Fitting a minibinder to a tRNA methyltransferase

A phenylalanine on a loop of the target, part of a cluster of aromatic rings, is the landmark of this site. Nearby lie an asparagine, an aspartate and a scattering of other charged side chains. The target is a putative tRNA (cytidine(34)-2'-O)-methyltransferase from Spirochaetota, and the binder was a helical protein of 73 residues.

Target sequence: MIIENNWLNIALYKPQIPQNTGNIGRTCVGLNIALHIIGKPAFFLDDKAVRRAGLDYWEYLKLIQYDSFEDFFKKNPDKNFYFFTKKGKHLVFDVSFHKSDFMIFGQETEGLPAWILEKYEDFTVQFPMSDQVRSFNLSNTVASASFEAYRQIFSKEPRCQKR

Starting binder: RAVKDMTLDELVALLAEFTPNEEYAQVRERIRGELEEALAGSGDTDEIRSLYRRLYFAMLLEIDAAREEAARQ

The two are predicted to dock like this:
């Protein structure tokens, strides 16, 4: 199957757990999604660390790194941004995703910074979740969001996007 | 007053109080032009919502840049 290159953007703010970022990288390679890292991760992403982890798909990953949210926004001034958080204002299934949109996720333990969530409250998105868990695993959330966007944009014609 | 609670018209009025940042102003005007074309009868509801969201977010970034520049003076 042929998938359009770099039709969506995933951004991770200062990821903490290398296994999650590795799994997210595989999802991004598999769906031809660009991966963005905002701030310094808590682990190394150099060639040595990648080879040690045996991530054979990593060479196909489009990976962009930024010093901060300020750097990130300056370099991406004309985009739709969606900030994923536990208590986001909008349910993921009620949002209409478009090509080149950004889905932005926070740290595994702390999520996104409070100033981001407060300032961009109208752009926050949540998944349905029972109260029996504190959160979903980051890699599962990213994969679920990526496939929902793919479904909306490519798989069917259910919406007003067919033109 | 919290900028996040302002309407688009209120953001426009606020921006008029600052020296324009040319790069952000060009982005804002491009998106505004696309939105006006969609509203004139070419765009569907989903396209209009997407353009509005892009315009609104671009204006939030423009205000931040303008306030930072003013604070440096």
């Amino acid at each position: 199957m042929i998938i359009e290159n770099n039709w969506l953007n995933i951004a991770l703010y200062k990821p903490q757990i290398p296994q999650n970022t590795g799994n997210i990288g595989r999802t991004c390679v598999g769906l031809n999604i660009a991966l963005h890292i905002i701030g310094k991760p808590a682990f190394f992403l150099d060639d040595k660390a990648v080879r040690r982890a045996g991530l054979d798909y990593w060479e196909y990953l489009k990976l962009i790194q930024y010093d901060s949210f300020e750097d990130f926004f300056k370099k991406n001034p004309d985009k739709n941004f969606y900030f994923f958080t536990k208590k986001g204002k909008h349910l993921v299934f009620d949002v209409s995703f478009h090509k080149s949109d950004f889905m932005i996720f926070g740290q595994e333990t702390e999520g996104l910074p409070a100033w981001i969530l407060e300032k961009y409250e109208d752009f926050t998105v949540q998944f349905p979740m029972s109260d029996q868990v504190r959160s979903f695993n980051l890699s599962n959330t990213v994969a679920s969001a990526s496939f929902e966007a793919y479904r909306q944009i490519f798989s069917k014609e259910p919406r007003c996007q067919k033109r | 007053r919290a900028v996040k609670d302002m309407t688009l018209d209120e953001l426009v009025a606020l921006l008029a109080e600052f020296t324009p940042n040319e790069e952000y102003a060009q982005v804002r005007e491009r998106i505004r032009g696309e939105l006006e074309e969609a509203l004139a009868g070419s765009g569907d509801t989903d396209e209009i919502r997407s353009l509005y969201r892009r315009l609104y977010f671009a204006m939030l970034l423009e205000i931040d840049a303008a306030r930072e520049e003013a604070a440096r003076q």

All structures and outcomes here were computed, with each mutation's effect inferred from a predicted complex and never measured. Each step mutated the baseline, meaning the best design so far. At the start, the binder's third helix lay across the landmark, Phe123, and the target strand running from Asn80 to Phe83, while its second helix met the target's Pro77 and Asp78.

The first step was L60M, at a leucine in the third helix that rested against the target's Tyr120. Carrying it, the binder formed a weaker predicted interaction than the baseline. Methionine kept Tyr120 and reached Phe123, but the binder's Arg53 lost a hydrogen bond to the target backbone, and its Glu68 came close to the target's like-charged Glu70. Those shifts may have outweighed the added contact.

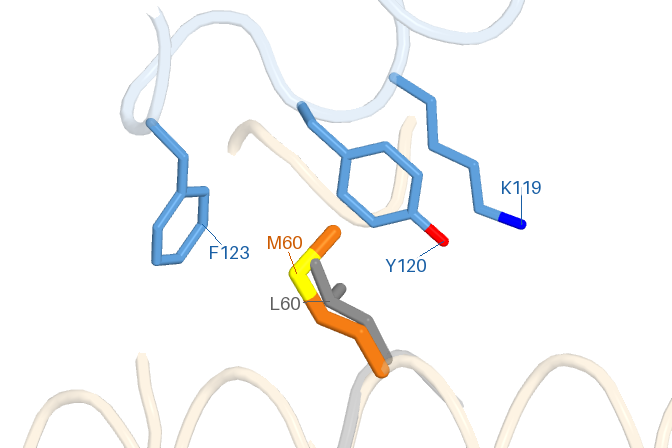
L60M near the target's Lys119, Tyr120 and Phe123, with the old side chain in gray, the new one in orange and target residues in blue. Dashes in these pictures mark polar contacts in a single prediction; a bond that most other predictions lack is treated as absent in the text.

R53S changed a third-helix arginine that hydrogen-bonded to the target's Asn80, Tyr82 and the backbone of Phe81, and lay against Tyr82 and Phe123. This mutation greatly hindered predicted binding. Serine kept only the bond to Asn80, and the binder's Phe57 slipped away from the target's Phe73. Arginine offers a long stalk for rings to lean on and a tip that donates hydrogen bonds, and serine was probably too short to do both jobs.

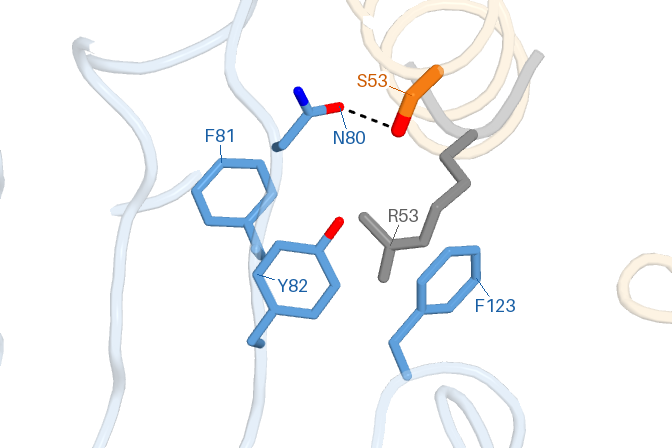
R53S beside the target's Asn80, Phe81, Tyr82 and Phe123.

F57L came next, at a ring nestled among the target's Phe73, Phe81, Phe83, Tyr120 and Phe123. The predicted change in binding was a decrease. Leucine picked up Asn80 but no longer reached Phe73 or Phe83, suggesting that it was too small to fill this aromatic pocket.

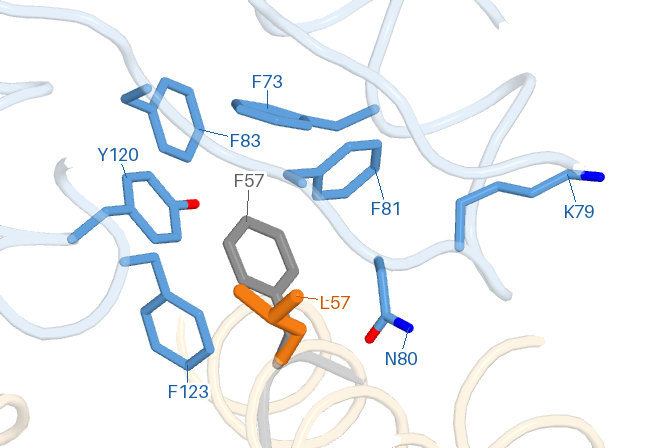
F57L among the target's Phe73, Phe81, Phe83, Tyr120 and Phe123.

R54L replaced a third-helix arginine that formed a salt bridge with the target's Asp78 and ran alongside Lys79 and Asn80. The modelled interaction was far weaker than the baseline's. The variant could not be placed on the target reliably, so its contacts are unknown. Losing a positive, hydrogen-bonding group beside an acidic loop is a plausible cause.

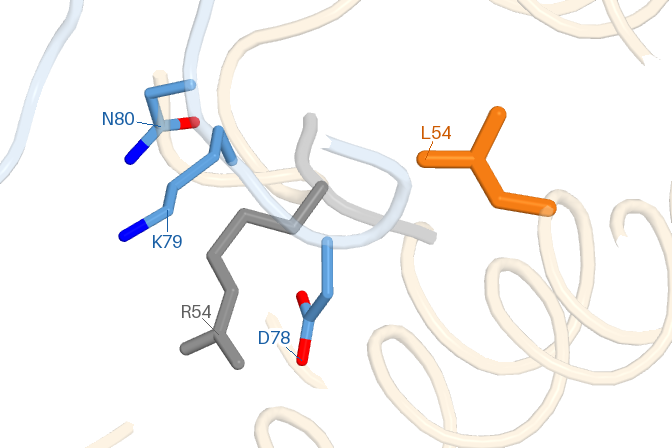
R54L overlaid on the earlier design's pose, with the target's Asp78, Lys79 and Asn80.

In the second helix, V27L enlarged a valine that touched the target's Pro77 and Asp78. It hindered binding in the prediction. Leucine met the same residues, so the contacts leave the loss unexplained.

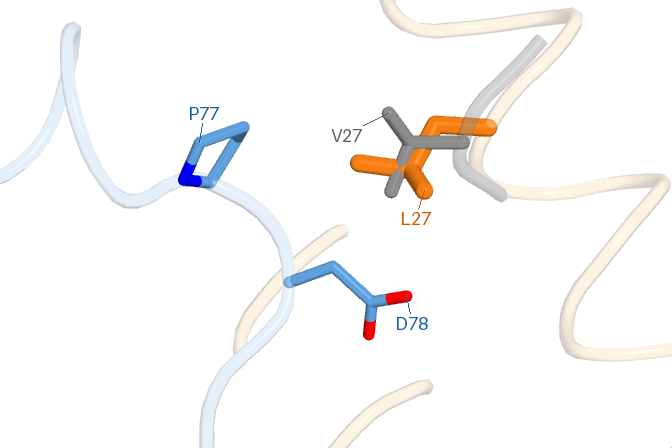
V27L next to the target's Pro77 and Asp78.

S50F altered a third-helix serine that hydrogen-bonded to the target's Asn80 and sat against His98. Computed binding decreased. The ring touched both residues but could not make the hydrogen bond, which likely mattered. The binder's Glu68 also approached the target's Glu70 again.

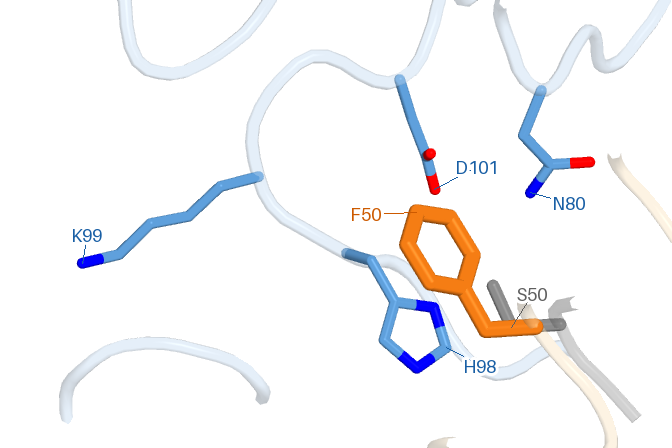
S50F with the target's Asn80, His98, Lys99 and Asp101.

K4L moved to a loop near the binder's N-terminus, where lysine made a salt bridge with the target's Glu121 and brushed Glu118 and Lys119. With this mutation, the predicted interaction fell far below the baseline's. Leucine settled against Lys119 and Tyr120, leaving both glutamates, and the binder's Leu61 lost touch with the target's Pro77. A hydrophobic side chain seems a poor match for this charged corner.

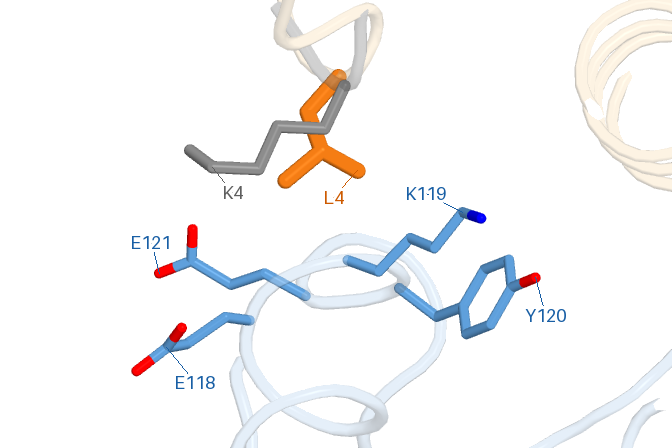
K4L near the target's Glu118, Lys119, Tyr120 and Glu121.

K4Q swapped the same salt-bridging lysine for a neutral, polar residue. It hindered predicted binding, though less severely than leucine. Glutamine touched only the target's Lys119. Together, the two variants suggest that polarity helps here but does not substitute for positive charge.

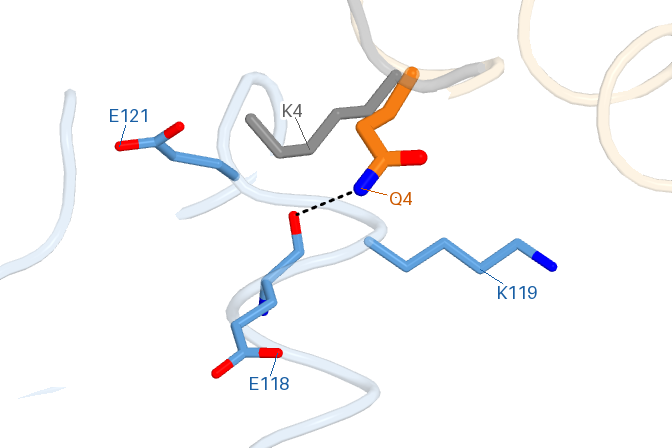
K4Q near the target's Glu118, Lys119 and Glu121.

R54T returned to the arginine paired with the target's Asp78. The result was a large drop in predicted binding. Once again, no trustworthy arrangement of the complex emerged. Since polar threonine fared badly just as leucine had, the position probably needs arginine's reach, its charge or both.

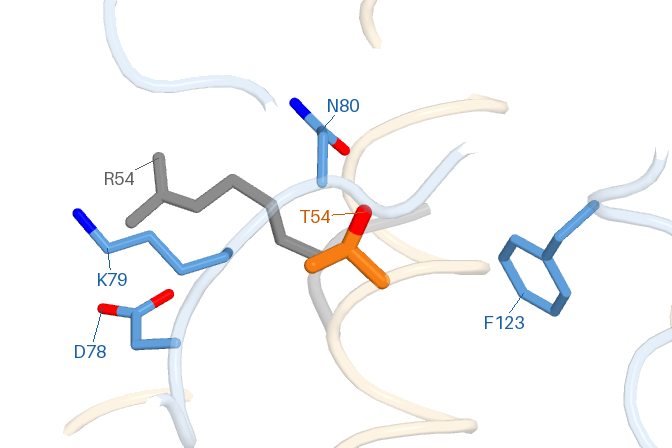
R54T overlaid on the earlier design's pose, with the target's Asp78, Lys79, Asn80 and Phe123.

S50N revisited the serine that met the target's Asn80 and His98. This binder formed a stronger predicted interaction than the baseline, and S50N was carried forward. Asparagine kept both the hydrogen bond and the histidine contact. Its longer amide side chain may suit the gap while retaining the polarity that phenylalanine lacked, though no new contact shows this. The binder's Arg53 lost its bond to the target's Phe81 backbone, so that loss alone need not spoil a design.

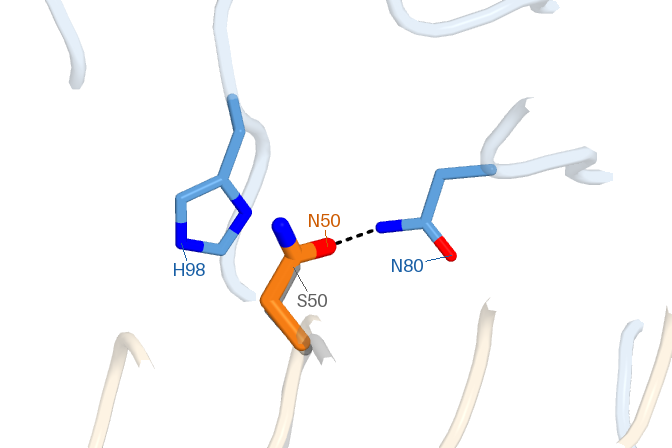
S50N beside the target's Asn80 and His98.

L11I changed a first-helix leucine with no lasting contact with the target. It hindered modelled binding. Isoleucine stayed clear of the target too, so the interface offers no explanation. Branching close to the backbone suits helices less well and may have disturbed the binder's own fold.

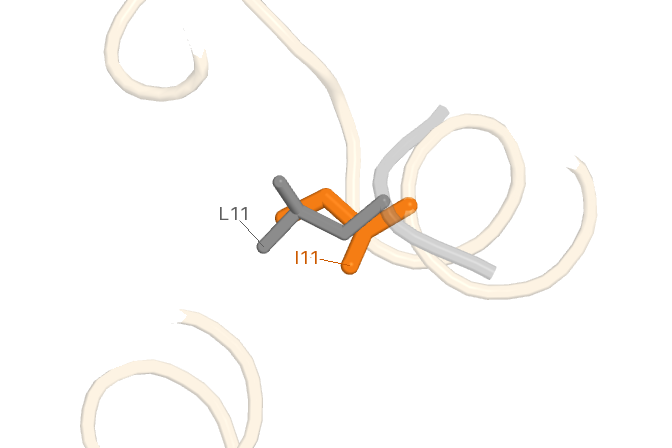
L11I, with no target residue close enough to draw.

D64S removed the charge from a third-helix aspartate that formed a salt bridge with the target's Lys119. Predicted binding was essentially unchanged, and the baseline stayed. Serine hydrogen-bonded to the same lysine, while the binder's Arg53 regained the Phe81 backbone and its Leu60 reached Phe123. These contacts may have made up for the salt bridge.

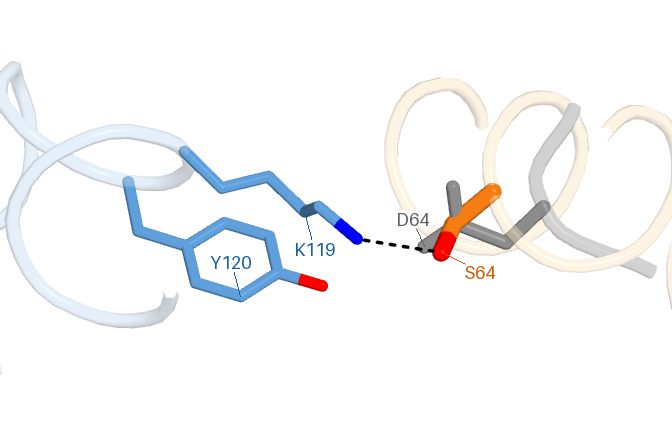
D64S near the target's Lys119 and Tyr120.

R53V tested the arginine that, in this baseline, hydrogen-bonded to the target's Tyr82 and leaned on Tyr82 and Phe123. The computed interaction was much weaker. Valine touched Asn80 and Phe123 but lost Tyr82, and the binder's Phe57 withdrew from Phe73 and Phe83. As with serine, shortening this side chain seemed to unsettle the neighboring pocket too.

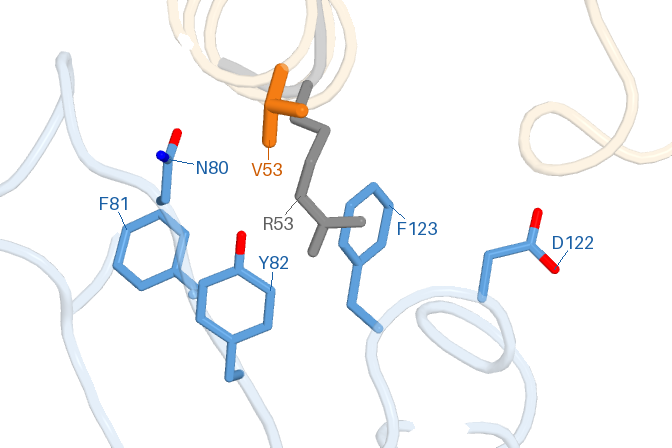
R53V with the target's Asn80, Phe81, Tyr82 and Phe123.

I31L reshaped a second-helix isoleucine lying against the target's Asp78. It helped predicted binding and joined S50N in the baseline. Leucine still touched Asp78, but the binder's arginines shifted: Arg53 recovered its bond to the Phe81 backbone, and Arg54 traded its salt bridge with Asp78 for a hydrogen bond to that residue's backbone. Leucine's shape may have let the helices seat more comfortably.

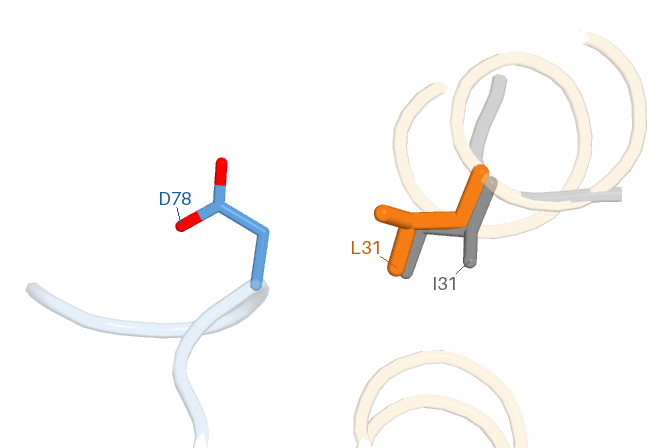
I31L against the target's Asp78.

E17R reversed the charge of a first-helix glutamate that had no consistent partner on the target. There was no real change in predicted binding, and it was not kept. Arginine found no partner either, which probably explains the indifference, although the binder's Arg54 gained contact with the target's Lys79.

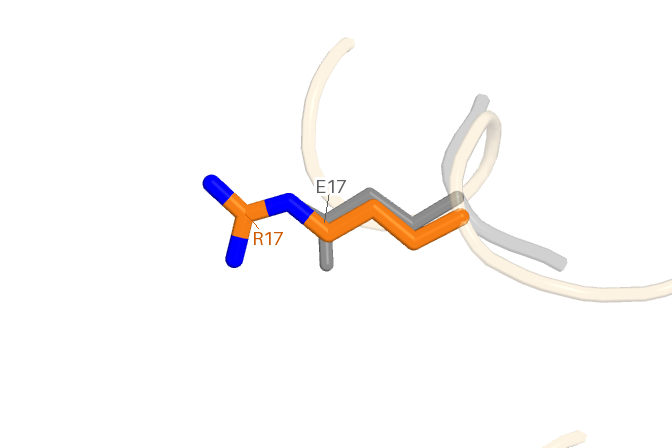
E17R, with no target residue near enough to show.

D64S was then tried on the newer baseline, where the aspartate still paired with the target's Lys119. The predicted interaction roughly matched the baseline's, and aspartate stayed. Serine again hydrogen-bonded to the lysine, and the binder's Leu60 again reached Phe123. Negative charge appears optional here, at least when a polar contact remains.

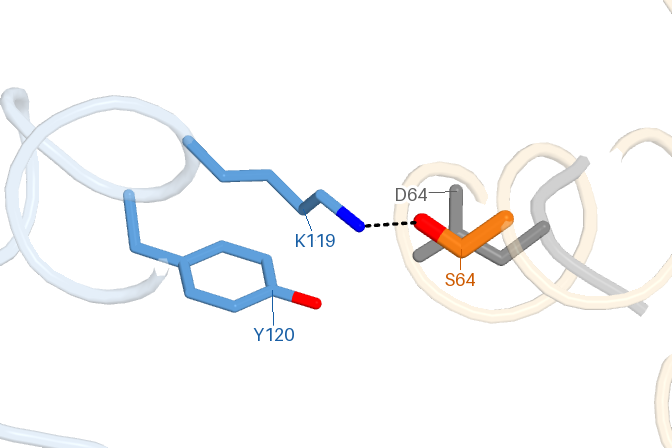
D64S in the newer baseline, with the target's Lys119 and Tyr120.

E37A trimmed a second-helix glutamate that did not regularly touch the target. It was neutral for predicted binding and was left out. Alanine also stayed off the interface, and it sits well in helices, so probably little was disturbed.

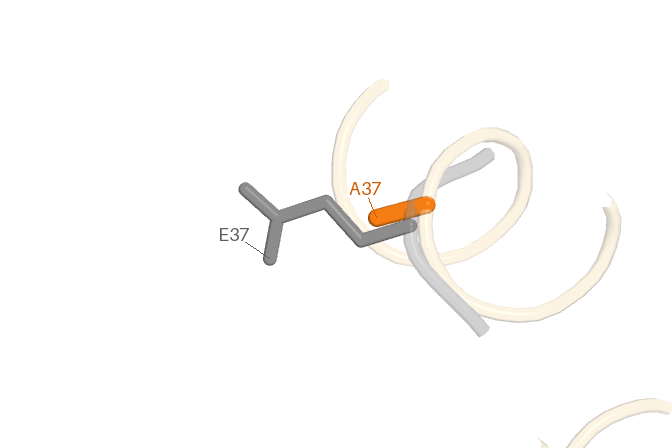
E37A, with no target residue within drawing range.

The best design overall carried I31L/S50N. It had a confidently modelled interface and was predicted to bind better than the starting binder.

Final binder: RAVKDMTLDELVALLAEFTPNEEYAQVRERLRGELEEALAGSGDTDEIRNLYRRLYFAMLLEIDAAREEAARQ

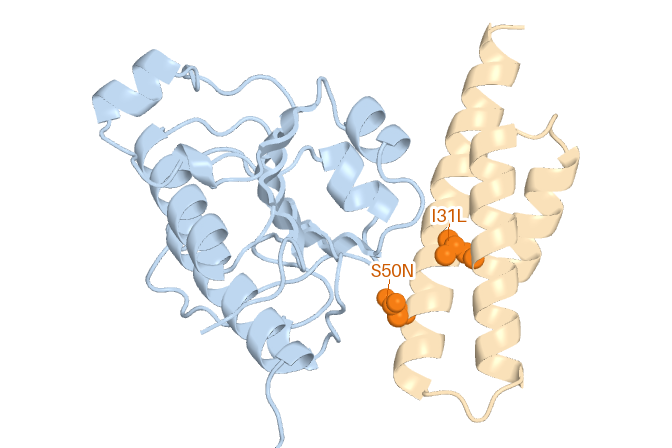
The final complex, with the target in pale blue, the binder in pale orange and the side chains changed by I31L/S50N as orange spheres.

For this target, the predictions favor a large aromatic ring at binder position 57, filling the pocket of Phe73, Phe81, Phe83, Tyr120 and Phe123. They favor arginine at 53, reaching the target strand around Asn80 to Tyr82, arginine at 54 by the Asp78 loop, and a positive lysine at 4 facing Glu121. The replacements tried at 53 and 54, and leucine at 4, brought the largest predicted losses and are the main things to avoid.

Around that core, the predictions prefer a modest hydrogen-bonding side chain at binder position 50, with asparagine ahead of serine and phenylalanine behind both. They favor leucine at 31, valine over leucine at 27, and keeping the leucines at 11 and 60. Position 64 accepted aspartate or serine opposite the target's Lys119, while positions 17 and 37 tolerated the changes tried without any predicted gain.